Redesigning a minibinder against a DUF433 protein

The binder covered a long stretch of a bacterial DUF433 domain-containing protein: a charged patch of strands and loops, a helical surface rich in aromatic residues, and a helix lined with leucines and lysines. All structures and binding effects here were predicted by models, and none is an experimental result.

Target: MKLEDYFDFLSEDDIRIKGTRVGIETVLYDYIHRQRSPETIASTYPSLTLEQVYATILYYLHNKEAVSKYLSEWLEWGREVRKQQETDPSPLRQKLRKVKAEKTSQRRTA

Starting binder: GSEEKKALIEEMKDMLDNGFHVSRAEIRNFYNRAEEIFKKNELSEEELSIIEQLYEAFDLFLEELEQQ

Predicted structure:
Amino acid sequence: MKLEDYFDFLSEDDIRIKGTRVGIETVLYDYIHRQRSPETIASTYPSLTLEQVYATILYYLHNKEAVSKYLSEWLEWGREVRKQQETDPSPLRQKLRKVKAEKTSQRRTA
Amino acid sequence: GSEEKKALIEEMKDMLDNGFHVSRAEIRNFYNRAEEIFKKNELSEEELSIIEQLYEAFDLFLEELEQQ
């Protein structure tokens, strides 16, 4: 069994752990930036086995340059999404903000 | 139409109950599907609340990434 068999390479920006909706970025963010143990990560995400978590970490360690680029582009996408939402929110986004504001106001008055 | 809305809302409820950490592509897919459903359907207050909760979870996750 090859290490790559643990993943679905759906596109250059979509590498998922096989059989799940979880992208490698989720595991690797927890491992690299939150400094969570593989055991803690596996207990956090019910769809993942410890073996899958270790395979993801090993894949990163074996392919650092490519995976670091993948992670960097994922982070940049997140910043772009937030910037766009602030400058040009969709009608649904505007509606959801009102729903959230109503919930906050209701909590203060209760 | 209506079947697409019901499927999306059910997926969102499942994610809120069982975990919402999904790939970038899945988050993008949920955003696109929710926008299309809103254009084509009336959404109840309960349905809007479910969407809002998931969007807030995604927003908080994206905010955390900016702290890198």
């Amino acid at each position: 069994m090859k290490l790559e068999d643990y993943f679905d390479f759906l596109s250059e920006d979509d590498i998922r752990i096989k059989g799940t909706r979880v992208g490698i970025e989720t595991v690797l963010y927890d491992y690299i930036h939150r400094q969570r143990s593989p055991e803690t990560i596996a207990s956090t995400y019910p769809s993942l086995t410890l073996e899958q978590v270790y395979a993801t970490i090993l894949y990163y360690l074996h392919n650092k340059e490519a995976v670091s680029k993948y992670l960097s582009e994922w982070l940049e996408w997140g910043r772009e999404v937030r910037k766009q939402q602030e400058t040009d929110p969709s009608p649904l986004r505007q509606k959801l903000r009102k729903v959230k504001a109503e919930k906050t106001s209701q909590r203060r008055t209760a | 139409g209506s079947e697409e809305k019901k499927a999306l809302i059910e997926e969102m409820k499942d994610m809120l109950d069982n975990g919402f950490h999904v790939s970038r592509a899945e988050i993008r897919n949920f955003y696109n599907r929710a926008e299309e459903i809103f254009k084509k359907n009336e959404l109840s207050e309960e349905e809007l609340s479910i969407i809002e909760q998931l969007y807030e979870a995604f927003d908080l996750f994206l905010e955390e990434l900016e702290q890198q």

The binder had 68 residues in three helices. A script chose the swaps, applying each set to the incumbent, the best design so far.

The first design was S49->E + L65->H. In the third helix, S49 hydrogen-bonded to target K103, and L65 rested against target Y29, W74 and L75. Predicted binding was about the same, so the incumbent stayed. E49 only grazed target V99 and H65 kept just Y29, suggesting that the lost contacts were dispensable.

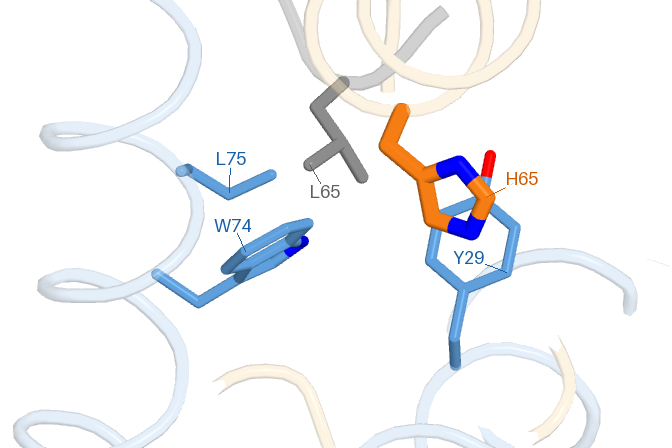
L65->H beside target Y29, W74 and L75, with the old side chain gray, the new one orange and target residues blue. Each close-up shows one of several predicted models, with close polar atoms joined by dashes; only those that persist from model to model count as bonds in the text.

E26->H + L65->A changed that leucine again, along with a second-helix glutamate salt-bridged to target R16. The modelled interface held level, and neither swap was kept. H26 hardly reached R16, while A65 made a backbone hydrogen bond to target Y29. New bonds from binder S23 to target D14 and R16 may have compensated.

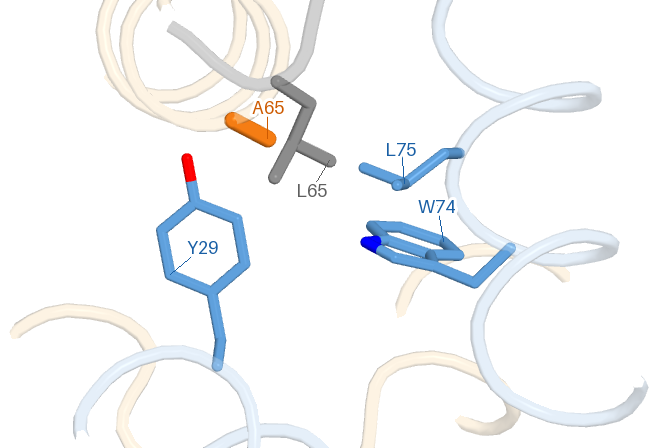
L65->A with target Y29, W74 and L75.

Next came V22->P + A25->I + I51->P, at residues lying against target R21, D14 and L96, respectively. Predicted binding was weaker. I25 still met D14, but both prolines made only glancing contact. Proline lacks a backbone NH, so P51 may have disturbed the third helix.

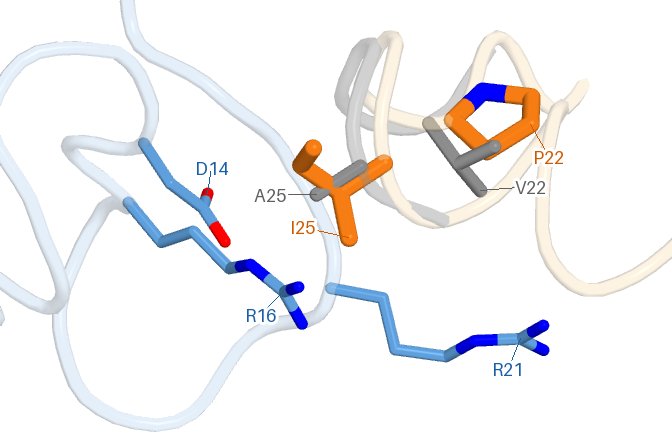
A25->I and V22->P with target D14, R16 and R21.

In E35->I + E64->N, second-helix E35 had hydrogen-bonded to target S90 and touched L92, while third-helix E64 had a salt bridge to target R34. The modelled interface deteriorated. I35 made no lasting contact, and N64 bonded through its backbone to target Y29. Losing either acid could have been responsible.

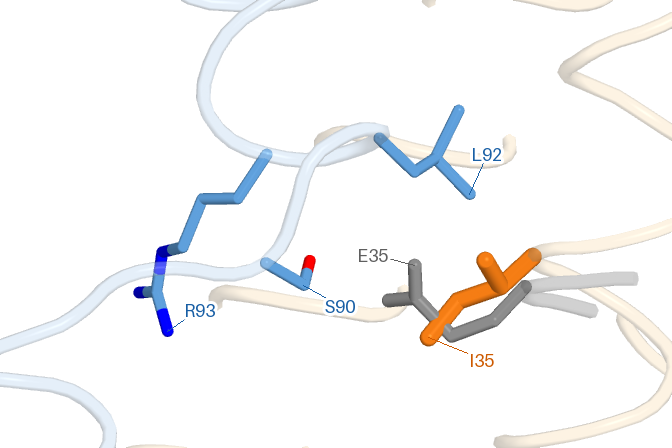
E35->I with target S90, L92 and R93.

R24->N + E35->V revisited position 35 and replaced a second-helix arginine that paired with target D13 and lay against W74 and W77. Predicted binding hardly moved, leaving the incumbent in place. N24 kept W74 and hydrogen-bonded to target Y29. V35 lost its contacts, as I35 had, hinting that position 64 mattered more in the previous design.

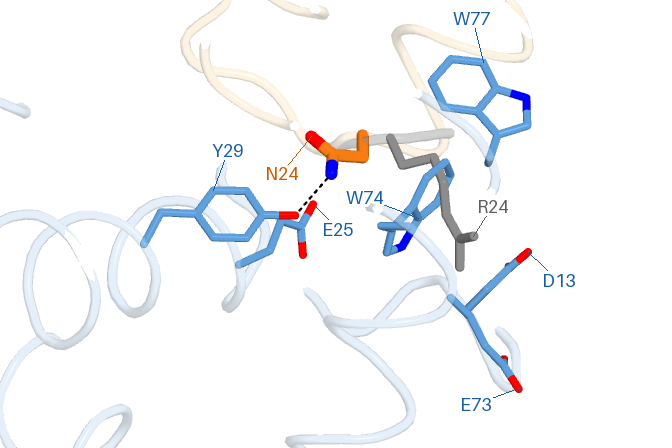
R24->N with target D13, E25, Y29, E73, W74 and W77.

S23->N changed a loop serine whose backbone hydrogen-bonded to that of target R21. Predicted binding was far stronger, and this became the incumbent. N23 hydrogen-bonded to target D14 and E25 and nestled against G23, while binder V22 gained a backbone bond to target T26. The longer amide probably helped reseat the loop.

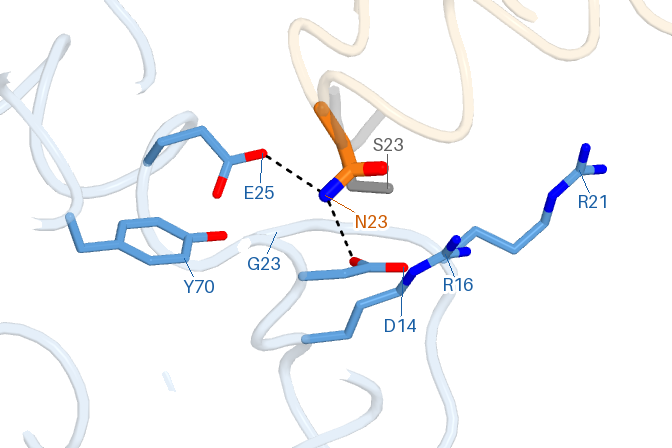
S23->N with target D14, R16, R21, G23, E25 and Y70.

M15->L altered a first-helix residue with no regular target contact. The modelled interface deteriorated sharply. L15 made no such contact either, yet binder H21 and V22 lost contacts with target R21, T26 and W74. The effect was presumably indirect, perhaps through the way the helix supported the loop.

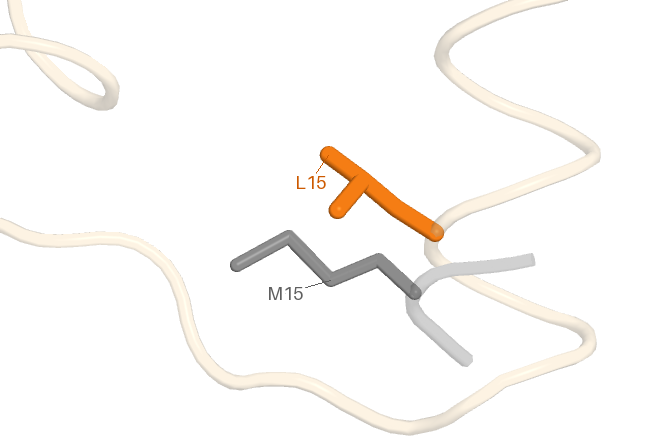
M15->L, with no target residue near enough to draw.

Then came E35->K + L62->G + E64->L. E35 had engaged target S90 and L92, third-helix L62 had covered G78, V81 and R82, and E64 had bonded to Y29 and R34. Predicted binding was much weaker, and the binder shifted. K35 merely brushed target Q84, G62 made a backbone bond to R82, and L64 kept only a touch on Y29. Charge reversal, a lost salt bridge and a helix-loosening glycine could all have contributed.

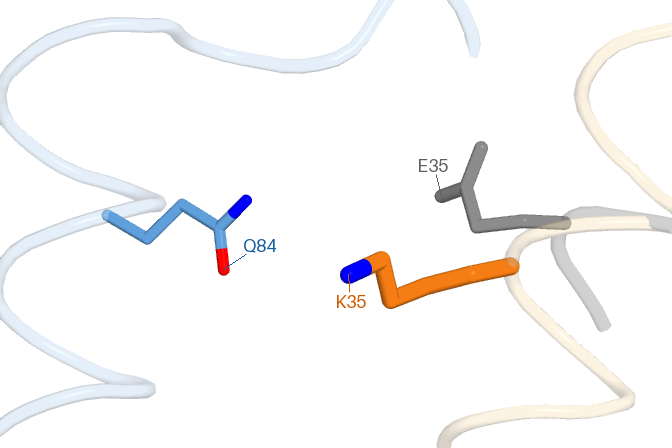
E35->K near target Q84, with the old binder overlaid on the new pose.

E35->D + F38->Y shortened the acid beside target S90 and added a hydroxyl to a second-helix ring touching target P91, L92 and K95. The modelled interface improved, and both swaps entered the incumbent. D35 retained the S90 bond and Y38 the same neighbors, while binder R28 regained a salt bridge to target D13. The local contacts did not show which swap helped.

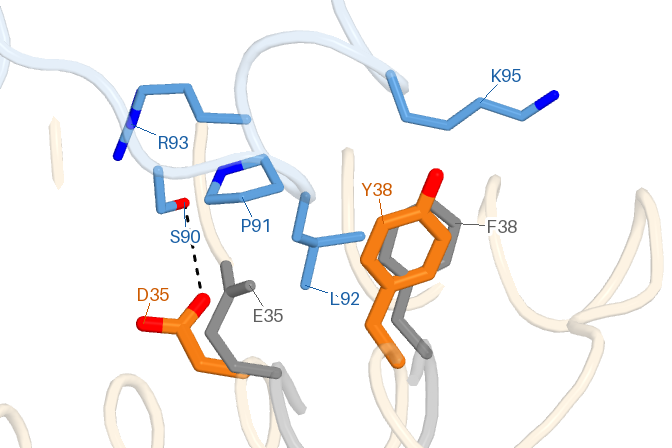
F38->Y and E35->D with target S90, P91, L92, R93 and K95.

In S49->E + E52->L, the serine by now had no stable partner, and the third-helix glutamate only skimmed target L96 and K100. Predicted binding was essentially unchanged, so the pair was dropped. E49 formed a salt bridge with target K103, and L52 settled against L96 and K100. Binder L48 lost its contact with L96, possibly offsetting the gains.

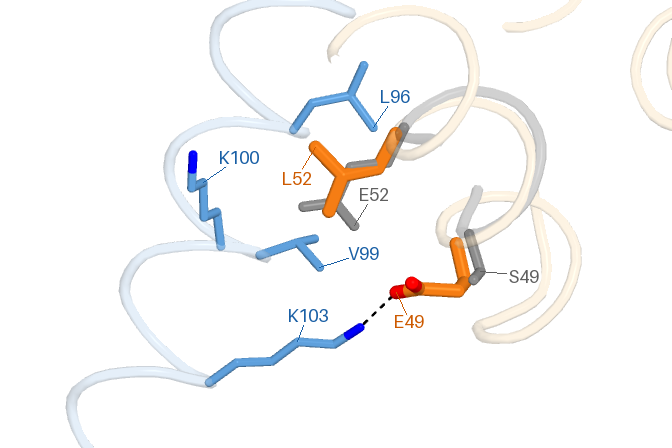
E52->L and S49->E with target L96, V99, K100 and K103.

A7->E + N23->S combined a first-helix position away from the target with the asparagine resting on target G23 and E25. Predicted binding came out weaker. E7 found no partner, S23 made only faint contacts, and binder V22 let go of target W74. A looser loop was a plausible cause, though E7 was never tested alone.

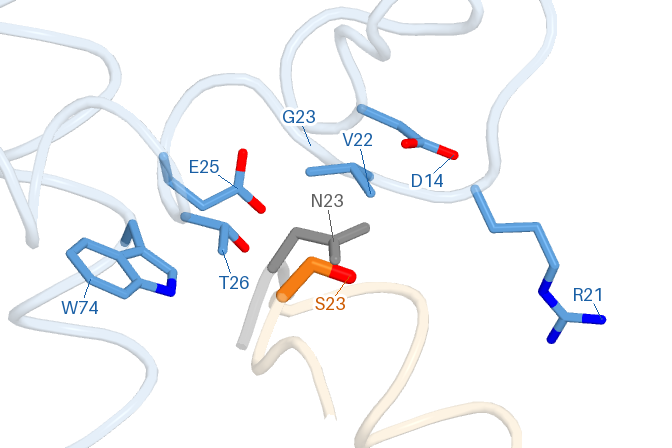
N23->S with target D14, R21, V22, G23, E25, T26 and W74.

R24->E + E64->W + E66->S removed salt bridges to target D13, R34 and R82, respectively. The modelled interface deteriorated badly. E24 held only target W77, and S66 scarcely reached L75 and R79. W64 spread across target L28, Y29, I32, H33 and L71, but this apparently could not repay the lost pairs or an acid placed near D13.

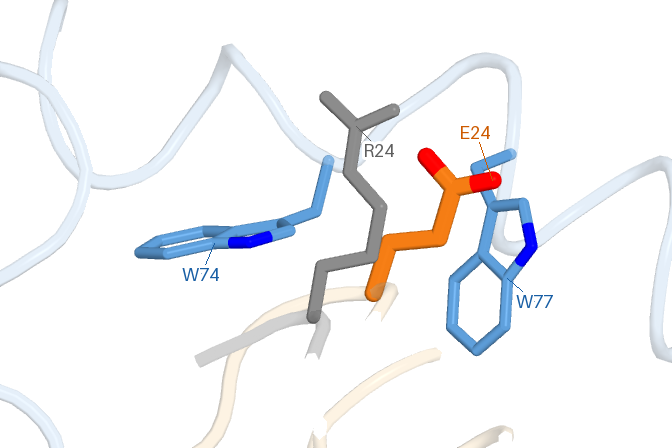
R24->E with target W74 and W77, the old binder overlaid on the new pose.

With N23->E + E26->I, the swaps fell on the asparagine at target G23 and E25 and the glutamate bridging target R16 and R21. Predicted binding was far weaker. E23 hydrogen-bonded to target G23 and T26, but sat beside the acidic E25, where repulsion was likely. I26 could not pair with either arginine.

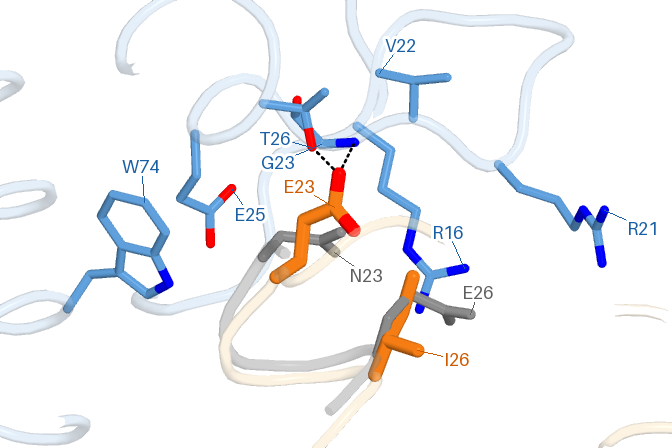
N23->E and E26->I with target R16, R21, V22, G23, E25, T26 and W74.

V22->L + R24->V + Y31->W followed. V22 had gripped target T26 and W74, R24 had paired with D13, and second-helix Y31 had hydrogen-bonded to Q85. The modelled interface suffered a large deterioration. L22 fell largely out of contact, V24 kept the target's tryptophans without D13, and W31 leaned on V81 and Q85. Added hydrophobicity seemed a poor trade for those polar bonds.

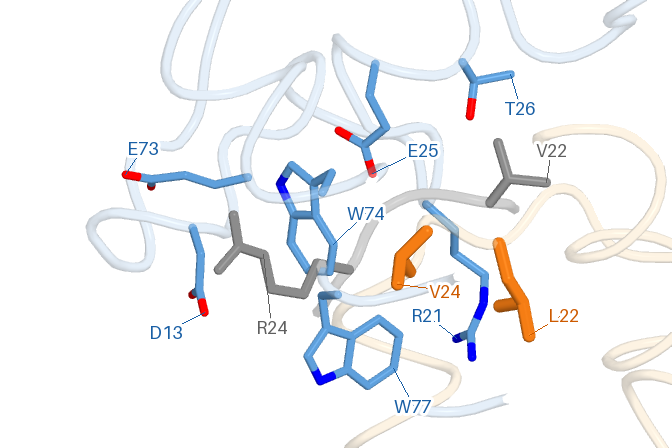
R24->V and V22->L with target D13, R21, E25, T26, E73, W74 and W77.

F61->S + L65->V shrank two third-helix residues that shared target Y29 and W74. Predicted binding became much weaker. V65 kept the leucine's partners, whereas S61 lost contact and the binder's loop released target T26. Since position 65 had tolerated histidine and alanine, the missing ring was the likelier cause.

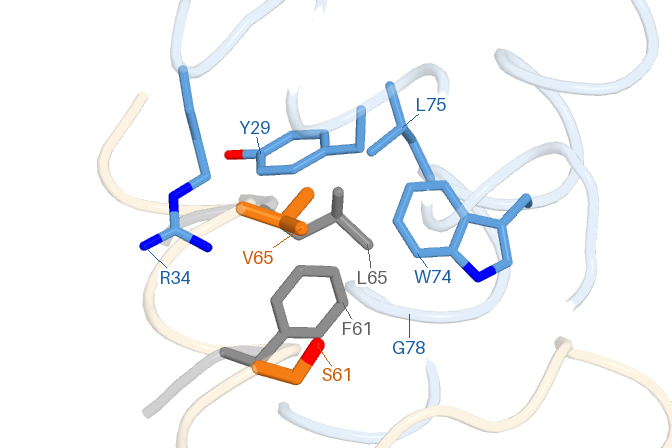
L65->V and F61->S with target Y29, R34, W74, L75 and G78.

In F20->V + N23->S + Y55->F, loop residue F20 had grazed target T26 and Y45, N23 had met G23 and E25, and third-helix Y55 had rested on L92 and L96. Predicted binding was stronger, making this the incumbent. V20 stood clear, and F55 added target R93. S23 hydrogen-bonded to target D14 and R16 and to the backbone of R21. Serine had fared differently alongside A7->E, so its value probably depended on its surroundings.

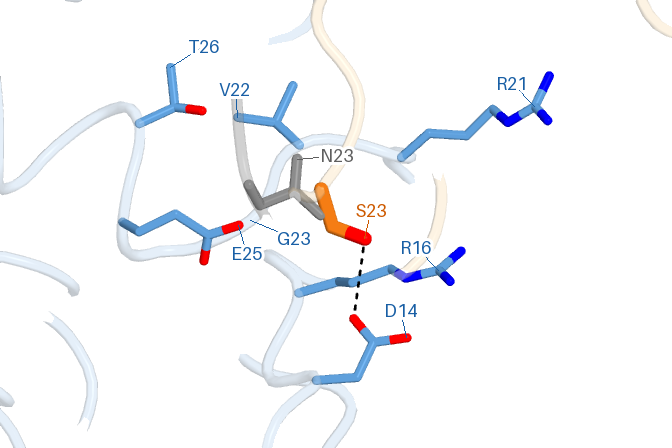
N23->S with target D14, R16, R21, V22, G23, E25 and T26.

That design was the best overall, with a confidently modelled interface and far stronger predicted binding than the start. It carried F20->V + E35->D + F38->Y + Y55->F, with position 23 back at serine.

Final binder: GSEEKKALIEEMKDMLDNGVHVSRAEIRNFYNRADEIYKKNELSEEELSIIEQLFEAFDLFLEELEQQ

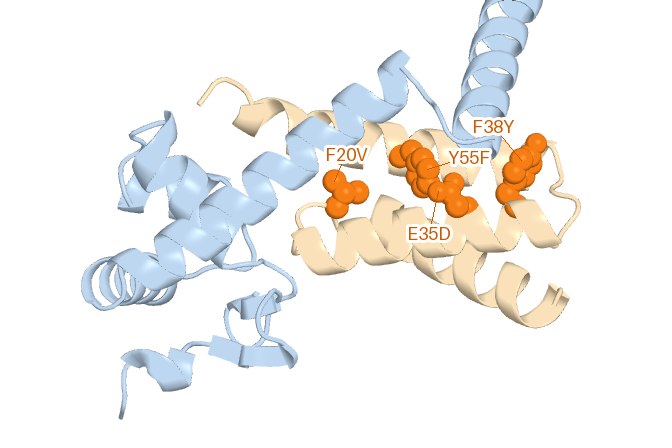
The final complex, with the target pale blue, the binder pale orange and side chains that differ from the start as orange spheres.

At the target's charged patch, the predictions favor a small, neutral hydrogen-bonding residue at binder position 23, supported by M15 and V22, with E26 facing target R16 and R21. Across the aromatic surface they favor arginine at binder position 24, where asparagine was also tolerated, a ring at 61, and an acid at 64 for target R34. Along target P91 to L96, they favor aromatics at binder positions 38 and 55 and hydrophobics at 48 and 51, with D35 beside target S90. Binder positions 49, 52 and 65 appeared forgiving.

Most swaps came in groups, so the cautions are tentative. The predictions argue against proline or glycine in the binder's third helix, acids at positions 23 and 24, and trading salt bridges for hydrophobic bulk. Even M15->L, a conservative swap at a residue then out of contact, was predicted to weaken binding greatly.